Fitting a helical minibinder to the sheet of a bacterial PilZ domain

A β-sheet that mixes exposed aromatic rings with serines and threonines poses a double problem: a binder must cover the rings while replacing the hydrogen bonds that the hydroxyls made with water. Such a surface, with its adjoining loops, was the site on this bacterial PilZ domain-containing protein. None of these binders was made or assayed, and all structures and binding effects are computed predictions.

Target sequence: MLREKRRFTRVEINLFVSIYLYQIETYRTGWLANISTGGCFLPLDGEFTVGEECHLTITVGEGLETDTFSVSGQVVRIDSSGVGIQFHNDSEQQNQKLEKIISQHASSS

Starting binder sequence: DLRRLIREKLEAMGFSEKEFVENFEDIAYDLIEELERRGMPRARFEVHELLQKVAVQYFAEKRAAQ

Predicted starting complex, target first:
């Protein structure tokens, strides 16, 4: 089920997420499977390490309102379908921005 | 200006949105090296963040112009 949802060959750039992994100094790219104010799950392949610090840049919005949101976090879960990231909760401003992103993502607009 | 440099790079490569996503890491590493050559070094996470921000807006503008 979930694997088939990610077979869309016409994935728009506005679904794009990039992740920088500080320890191994490399980038990974993918898409956002789910997001909350505390973290997200990315269906990414590769060798991740629980505890690794990272910097995510999430594409948000649609049309000419397309932009990015960046957040720091840590790898907290690794399984066969992907990687779970816990966000560092830095501020109420971050939580408000995340709630907007969650709403936009859920509406599939 | 770094935003203009990035847009010029995107135009010169001629990548589609799909090609940009597939080559993001290579594009970012090339940009890091170019910035060093120009005496404008940046942290790697800053480069990937700015590259993505400029690119998503660039492609959104191209789609709107169709």
């Amino acid at each position: 089920m979930l694997r088939e949802k990610r077979r869309f060959t016409r994935v728009e750039i506005n679904l794009f997420v990039s992740i920088y992994l500080y320890q191994i100094e490399t980038y990974r790219t993918g898409w956002l499977a789910n997001i909350s104010t505390g973290g997200c799950f990315l269906p990414l392949d590769g060798e991740f390490t629980v505890g690794e610090e990272c910097h995510l840049t999430i594409t948000v919005g649609e049309g000419l309102e397309t932009d990015t949101f960046s957040v720091s976090g840590q790898v907290v879960r690794i399984d066969s379908s992907g990687v779970g990231i816990q966000f560092h909760n830095d501020s109420e401003q971050q939580n408000q921005k995340l709630e907007k992103i969650i709403s936009q993502h859920a509406s599939s607009s | 200006d770094l935003r203009r440099l990035i847009r010029e790079k995107l135009e010169a490569m001629g990548f589609s949105e799909k090609e940009f996503v597939e080559n993001f890491e290579d594009i970012a590493y090339d940009l890091i090296e170019e910035l060093e050559r120009r005496g404008m070094p940046r942290a790697r996470f800053e480069v990937h963040e700015l590259l993505q921000k400029v690119a998503v807006q660039y492609f959104a503008e191209k789609r709107a112009a169709q």

The 66-residue binder faced the site with helices 2 and 3. Each mutant was built on and compared with the template, the best design up to that point.

The first mutant was F20Y/R44M/A60P. In the binder, Phe20 of helix 2 grazed target Phe16, while on helix 3 Arg44 hydrogen-bonded to the backbone of target Glu25 and Ala60 lay just within reach of target Gly63, Leu64 and Thr66. It was predicted to bind far worse, with no reliable placement on the target. Methionine cannot replace arginine's hydrogen bond and proline disrupts helices, so either may have contributed.

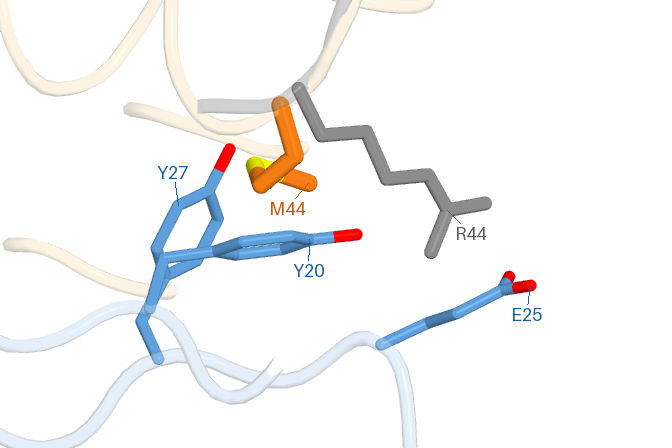
R44M near target Tyr20, Glu25 and Tyr27, with the mutant laid onto the earlier pose, the old side chain gray, the new one orange and target residues blue. These views use one predicted model apiece and draw its polar contacts as dashes; only those that persist from model to model count as bonds in the text.

Q52Y changed a helix 3 glutamine that packed against target Phe16, Thr57 and Thr68, and hydrogen-bonded to Ser18, Thr59 and the backbones of Phe16 and Thr57. Predicted binding was far worse, and the complex was ill defined. A bulky ring probably could not fit this polar niche.

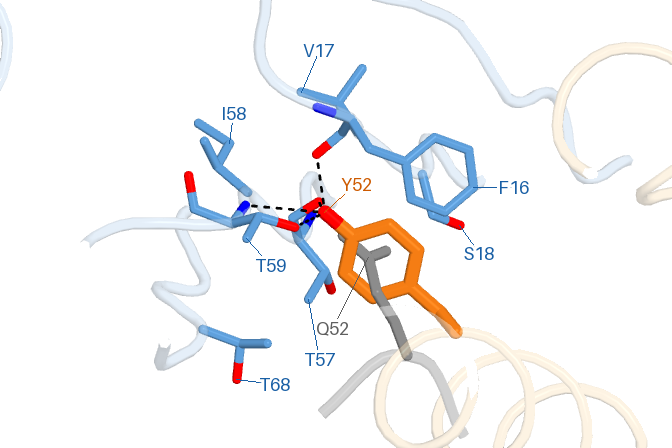
Q52Y among target Phe16, Ser18, Thr57, Thr59 and Thr68.

Y29L/Q52N shortened the same glutamine and replaced binder Tyr29, on helix 2, which had no lasting target contact. This mutant was also predicted to bind far worse and found no dependable pose. Asparagine keeps the amide but may fall short of its partners, although an effect of Y29L could not be excluded.

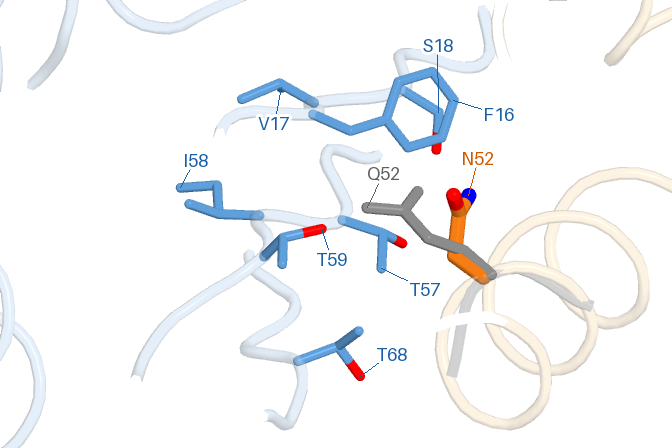
Q52N, laid onto the earlier pose, near target Phe16, Ser18, Thr57 and Thr59.

F20L/V21A/E25Q altered helix 2, where Phe20 brushed target Phe16, Val21 rested against that ring, and Glu25 lay on target Tyr27. The prediction was for far worse binding, without a settled arrangement. The smaller side chains may have left Phe16 poorly covered, but no single mutation could be blamed.

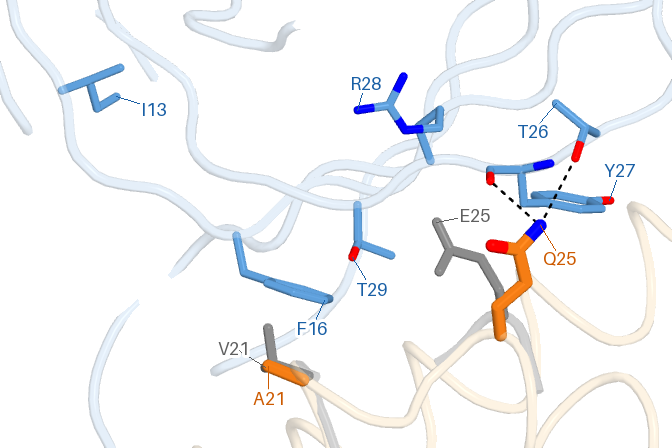
V21A and E25Q near target Phe16, Tyr27 and Thr29.

K18R exchanged a helix 2 lysine that made no persistent contact with the target. It was predicted to bind about as well as the template and was not kept. Arg18 just reached target Thr9, and binder Val21 gained packing on target Ile13. Conserving a charge at the edge of the site seemed to matter little.

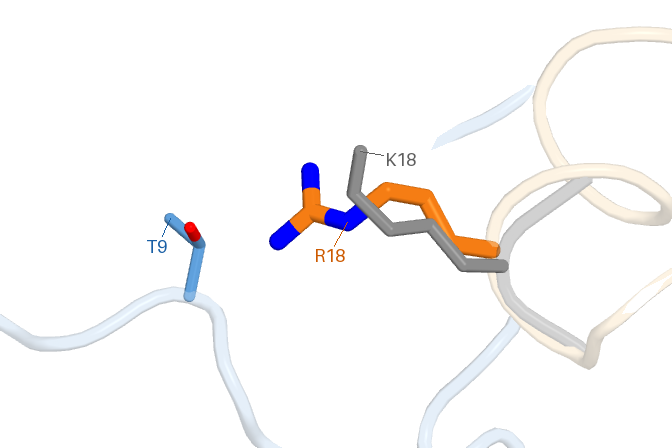
K18R beside target Thr9.

In F24V/Q57M/E61V, the outgoing Phe24 on helix 2 had covered target Phe16, Ser18 and Thr29. On helix 3, Gln57 had hydrogen-bonded to target Asp67 and Glu61 had leaned on target Leu64. The mutant was predicted to bind far worse, its position uncertain. Losing both a broad ring and a polar partner for Asp67 was a plausible cause.

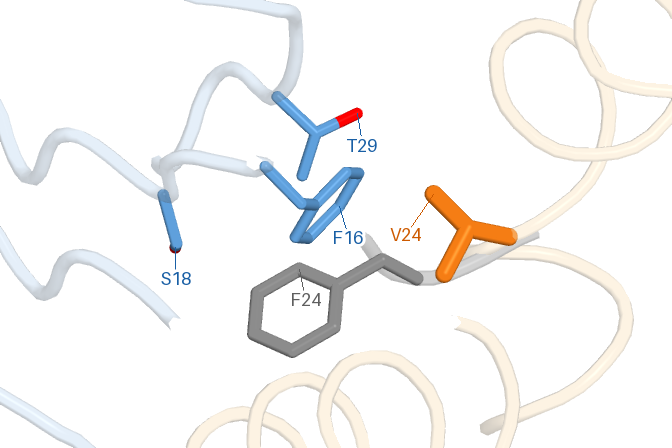
F24V near target Phe16, Ser18 and Thr29.

F20I/Y29I/E61I put isoleucine in place of binder Phe20, at the fringe of target Phe16, Tyr29, which had no regular partner, and Glu61, against target Leu64. Binding was predicted to be worse. None of the isoleucines held a contact, and the binder shifted. Its Arg44, Glu49 and Lys53 gained contacts with target Tyr20, Thr57 and Asp67, respectively, but Val21 and Phe24 left target Phe16, and Phe24 also left Thr29. The gains apparently did not repay the lost hydrophobic packing.

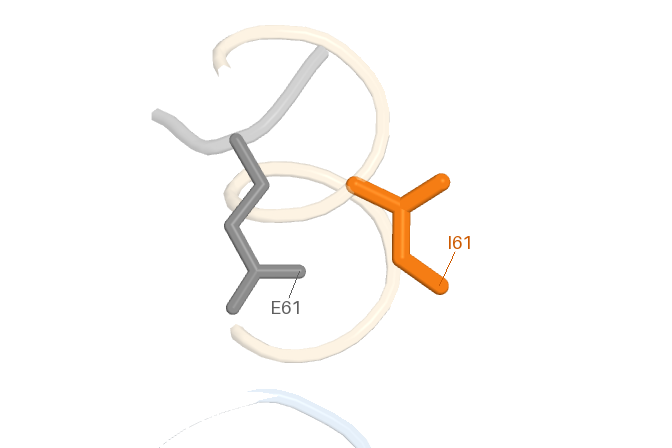
E61I, with the old binder laid onto the new pose and no target residue close enough to draw.

E17R/A60L/E61M replaced Glu17 of helix 2, which skimmed target Ile13, along with Ala60 and Glu61, which faced the target loop around Leu64. Far worse binding was predicted, and no trustworthy complex emerged. Leucine might have crowded the loop, but there were no contacts to test that idea against.

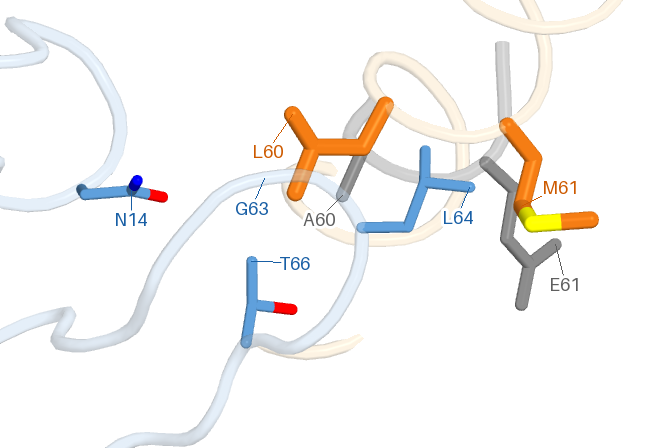
A60L and E61M near target Gly63, Leu64 and Thr66.

Q52E swapped the amide that bonded to target Ser18, Thr59 and the strand backbones for a carboxylate of almost the same shape. It was predicted to bind far worse, with the pose unresolved. Glutamate cannot donate hydrogen bonds and its charge is costly to bury, so shape alone appeared insufficient.

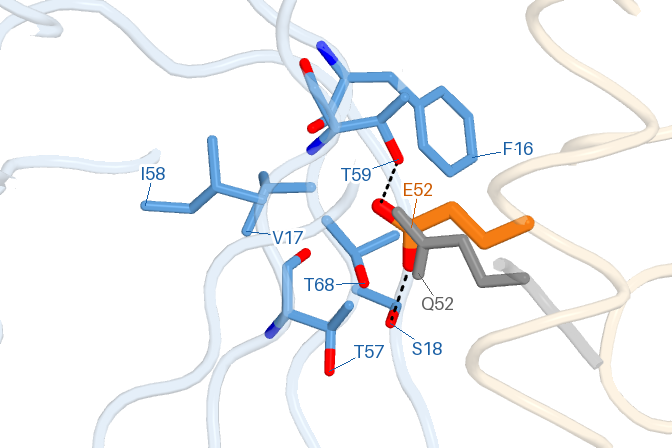
Q52E among target Phe16, Ser18, Thr57 and Thr59.

F20L/F24Y changed both binder rings near target Phe16, of which Phe24 also touched target Ser18 and Thr29. The pair was predicted to bind worse. Leu20 held no contact, and Tyr24 stayed on Phe16 and Thr29 but lost Ser18. Either the smaller leucine or the added hydroxyl could have loosened the fit.

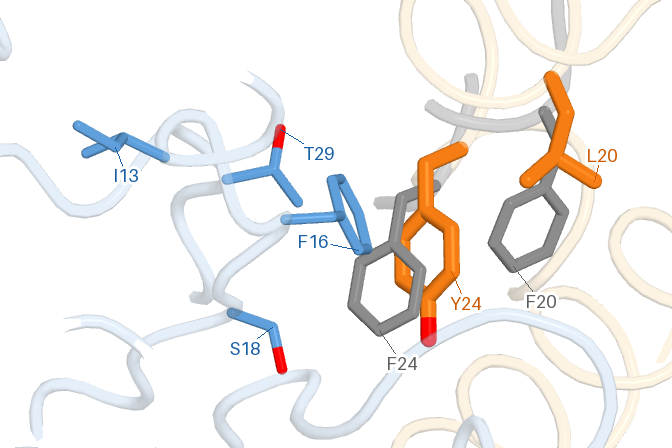
F24Y and F20L near target Ile13, Phe16, Ser18 and Thr29.

E17V/A64G removed binder Glu17, marginally in touch with target Ile13, and Ala64, late in helix 3, which sat against target Leu64. Predicted binding was worse, and the placement was doubtful. Glycine offers Leu64 no methyl group, and both new residues favor helices less than the old ones, which may explain the decline.

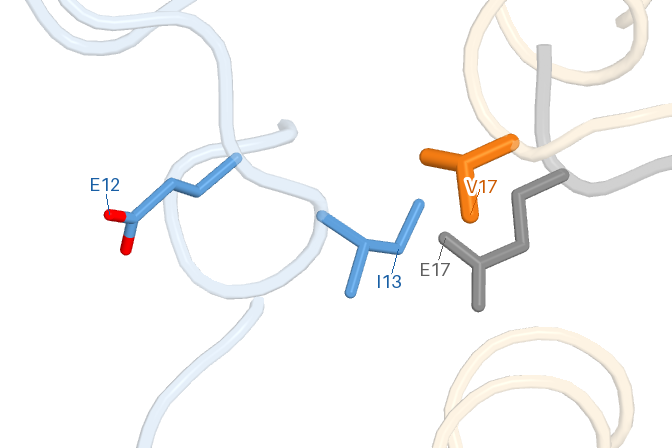
E17V beside target Glu12 and Ile13.

Q52L put a hydrocarbon side chain in place of the glutamine bonded to the target's hydroxyls and backbone. The mutant was predicted to bind far worse and had no credible pose. Together with the tyrosine, asparagine and glutamate results, this suggested that the niche needed a neutral donor and acceptor at glutamine's length.

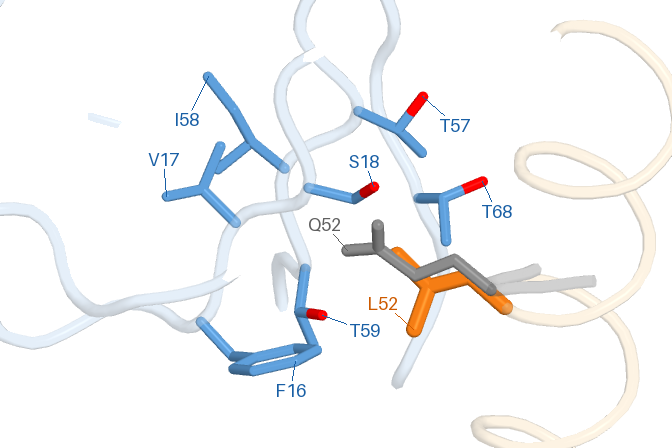
Q52L among target Phe16, Ser18, Thr57, Thr59 and Thr68.

V21M/E49H/E61W replaced binder Val21, on target Phe16, Glu61, on target Leu64, and Glu49 of helix 3, which hydrogen-bonded to target His55 and Ser70. It was predicted to bind worse, with no clear docking position. Losing the carboxylate's bonds was one possible reason and the added bulk another.

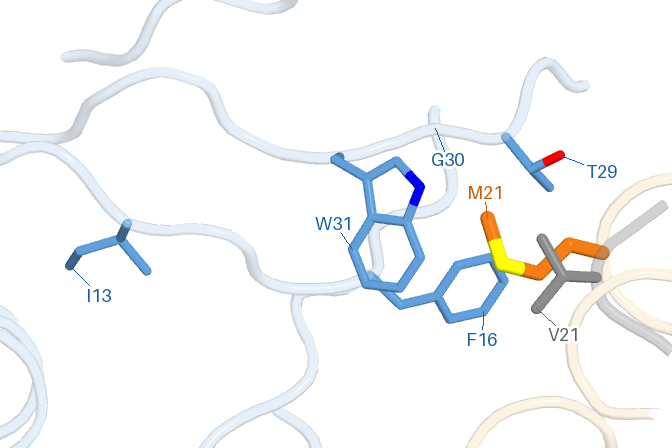
V21M near target Ile13, Phe16, Thr29 and Trp31.

F45L trimmed a helix 3 ring that packed on target Tyr20 and His55. This mutant was predicted to bind better and became the template. Leu45 kept His55 but gave up Tyr20. The contacts did not explain the gain, though a smaller side chain may have let the helix settle more comfortably. In the new template, binder His48 hydrogen-bonded to target Tyr27 and Gln57 to the backbone of target Thr66.

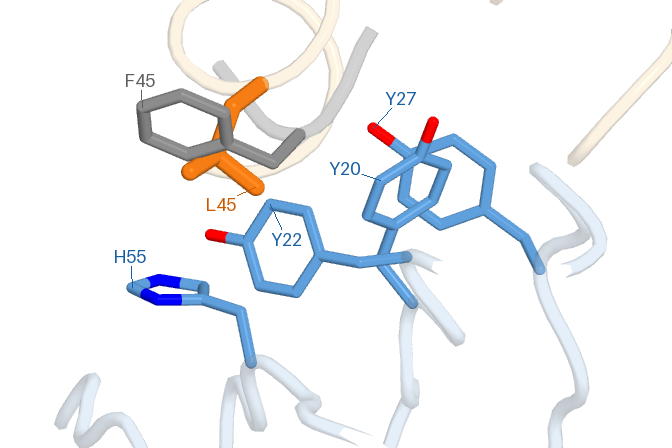
F45L near target Tyr20, Tyr22, Tyr27 and His55.

E61A cut back the binder glutamate that lay against target Leu64. Predicted binding was essentially unchanged, and the template stayed. Ala61 only grazed Leu64, which implied that the long side chain contributed little and that its loss alone was unlikely to explain the earlier mutants at this position.

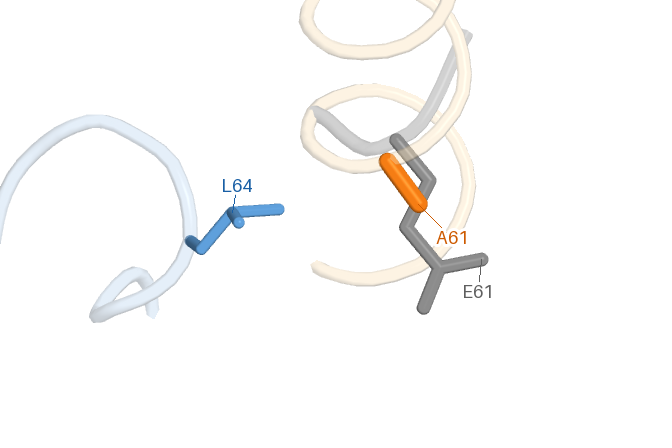
E61A beside target Leu64.

V21E/H48F replaced binder Val21, on target Phe16, and His48 of helix 3, which both packed on and hydrogen-bonded to target Tyr27. The combination was predicted to bind worse. Glu21 reached target Phe16 and Trp31, while Phe48 kept the packing on Tyr27 without the hydrogen bond. Binder Val56 gained contact with target Asp67, and Gln52 lost its bond to the target Phe16 backbone. An acid against aromatic rings or the missing histidine bond could have been responsible.

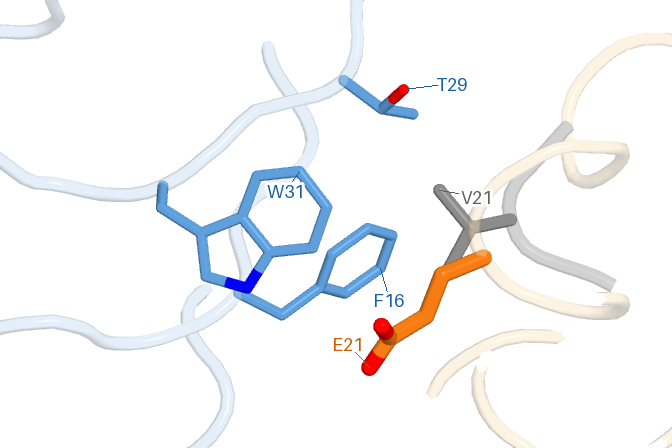
V21E near target Phe16, Thr29 and Trp31.

E25D/H48F/Q57R altered binder Glu25 and His48, both on target Tyr27, and Gln57, bonded to the target Thr66 backbone. Again, worse binding was predicted. Arg57 kept the backbone bond and added a salt bridge to target Asp67, but Asp25 lost its contact, Phe48 only packed on Tyr27, and Gln52 again let go of the Phe16 backbone. Suspicion fell on H48F, common to both mutants, although it was never tried alone.

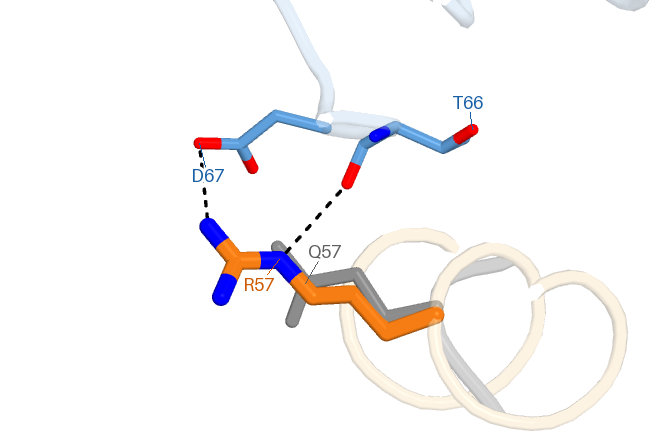
Q57R beside target Thr66 and Asp67.

Y29K/L51F/K53N changed binder Tyr29 and Leu51, neither in sustained contact with the target, and Lys53 of helix 3, which formed a salt bridge with target Asp67 and packed on Thr68. It was predicted to bind better, and all three mutations entered the template. Asn53 hydrogen-bonded to both Asp67 and Thr68 and kept the packing, while binder Phe20 now sat against target Phe16. A short amide may suit this strand better than a flexible charge. Lys29 and Phe51 stayed off the target but could have helped through the binder's fold.

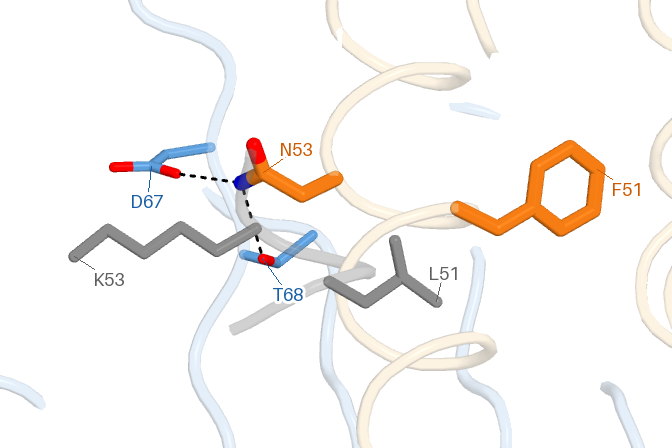
K53N and L51F, with target Asp67 and Thr68.

V21R/E25D changed the helix 2 residues resting on target Phe16 and Tyr27, respectively. The mutant was predicted to bind better and became the template. Arg21 lay across target Phe16 and Trp31 and made a backbone hydrogen bond with Thr29. Asp25 held Tyr27 this time, while binder Leu45 lost a contact it had acquired with that ring. Glutamate at 21 had reached the same two rings, so a favorable attraction between arginine's positive charge and their faces was a reasonable inference, though the partner mutations differed.

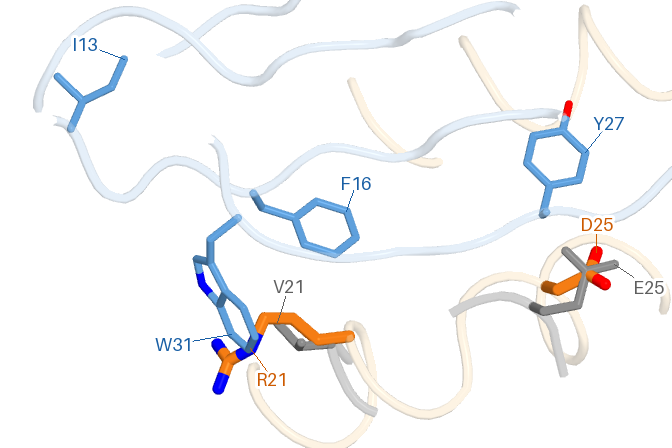
V21R and E25D near target Ile13, Phe16, Tyr27 and Trp31.

That template was the best design overall. It carried V21R/E25D/Y29K/F45L/L51F/K53N and was predicted to bind far better than the starting binder, with a confidently modelled interface.

Final binder sequence: DLRRLIREKLEAMGFSEKEFRENFDDIAKDLIEELERRGMPRARLEVHELFQNVAVQYFAEKRAAQ

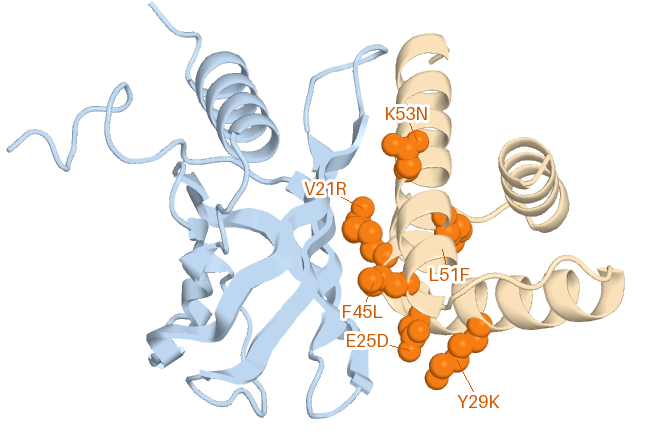
The final complex, with the target pale blue, the binder pale orange and side chains that differ from the start shown as orange spheres.

The predictions favored, above all, glutamine at binder position 52, bonded to target Ser18, Thr59 and the Thr57 backbone. Aromatic, acidic and aliphatic replacements were each strongly disfavored, as was the mutant with a shorter amide. Around it, the preferred polar residues were Glu49 for target His55 and Ser70, Asn53 for Asp67 and Thr68, and Gln57 for the Thr66 backbone.

On the aromatic side, the predictions favored binder Phe20 and Phe24 over target Phe16, Arg21 across Phe16 and Trp31, and His48 on Tyr27 alongside Asp25 and Arg44. Leucine was preferred to phenylalanine at binder position 45, against target His55. Small nonpolar side chains completed the interface, with binder Val56 on target Thr59 and Thr66 and Ala64 on Leu64, while positions 18 and 61 tolerated arginine and alanine. Changes to avoid, on the weaker evidence of combined mutations, were shrinking the rings over Phe16, an acid at 21, phenylalanine at 48, and proline or glycine in helix 3.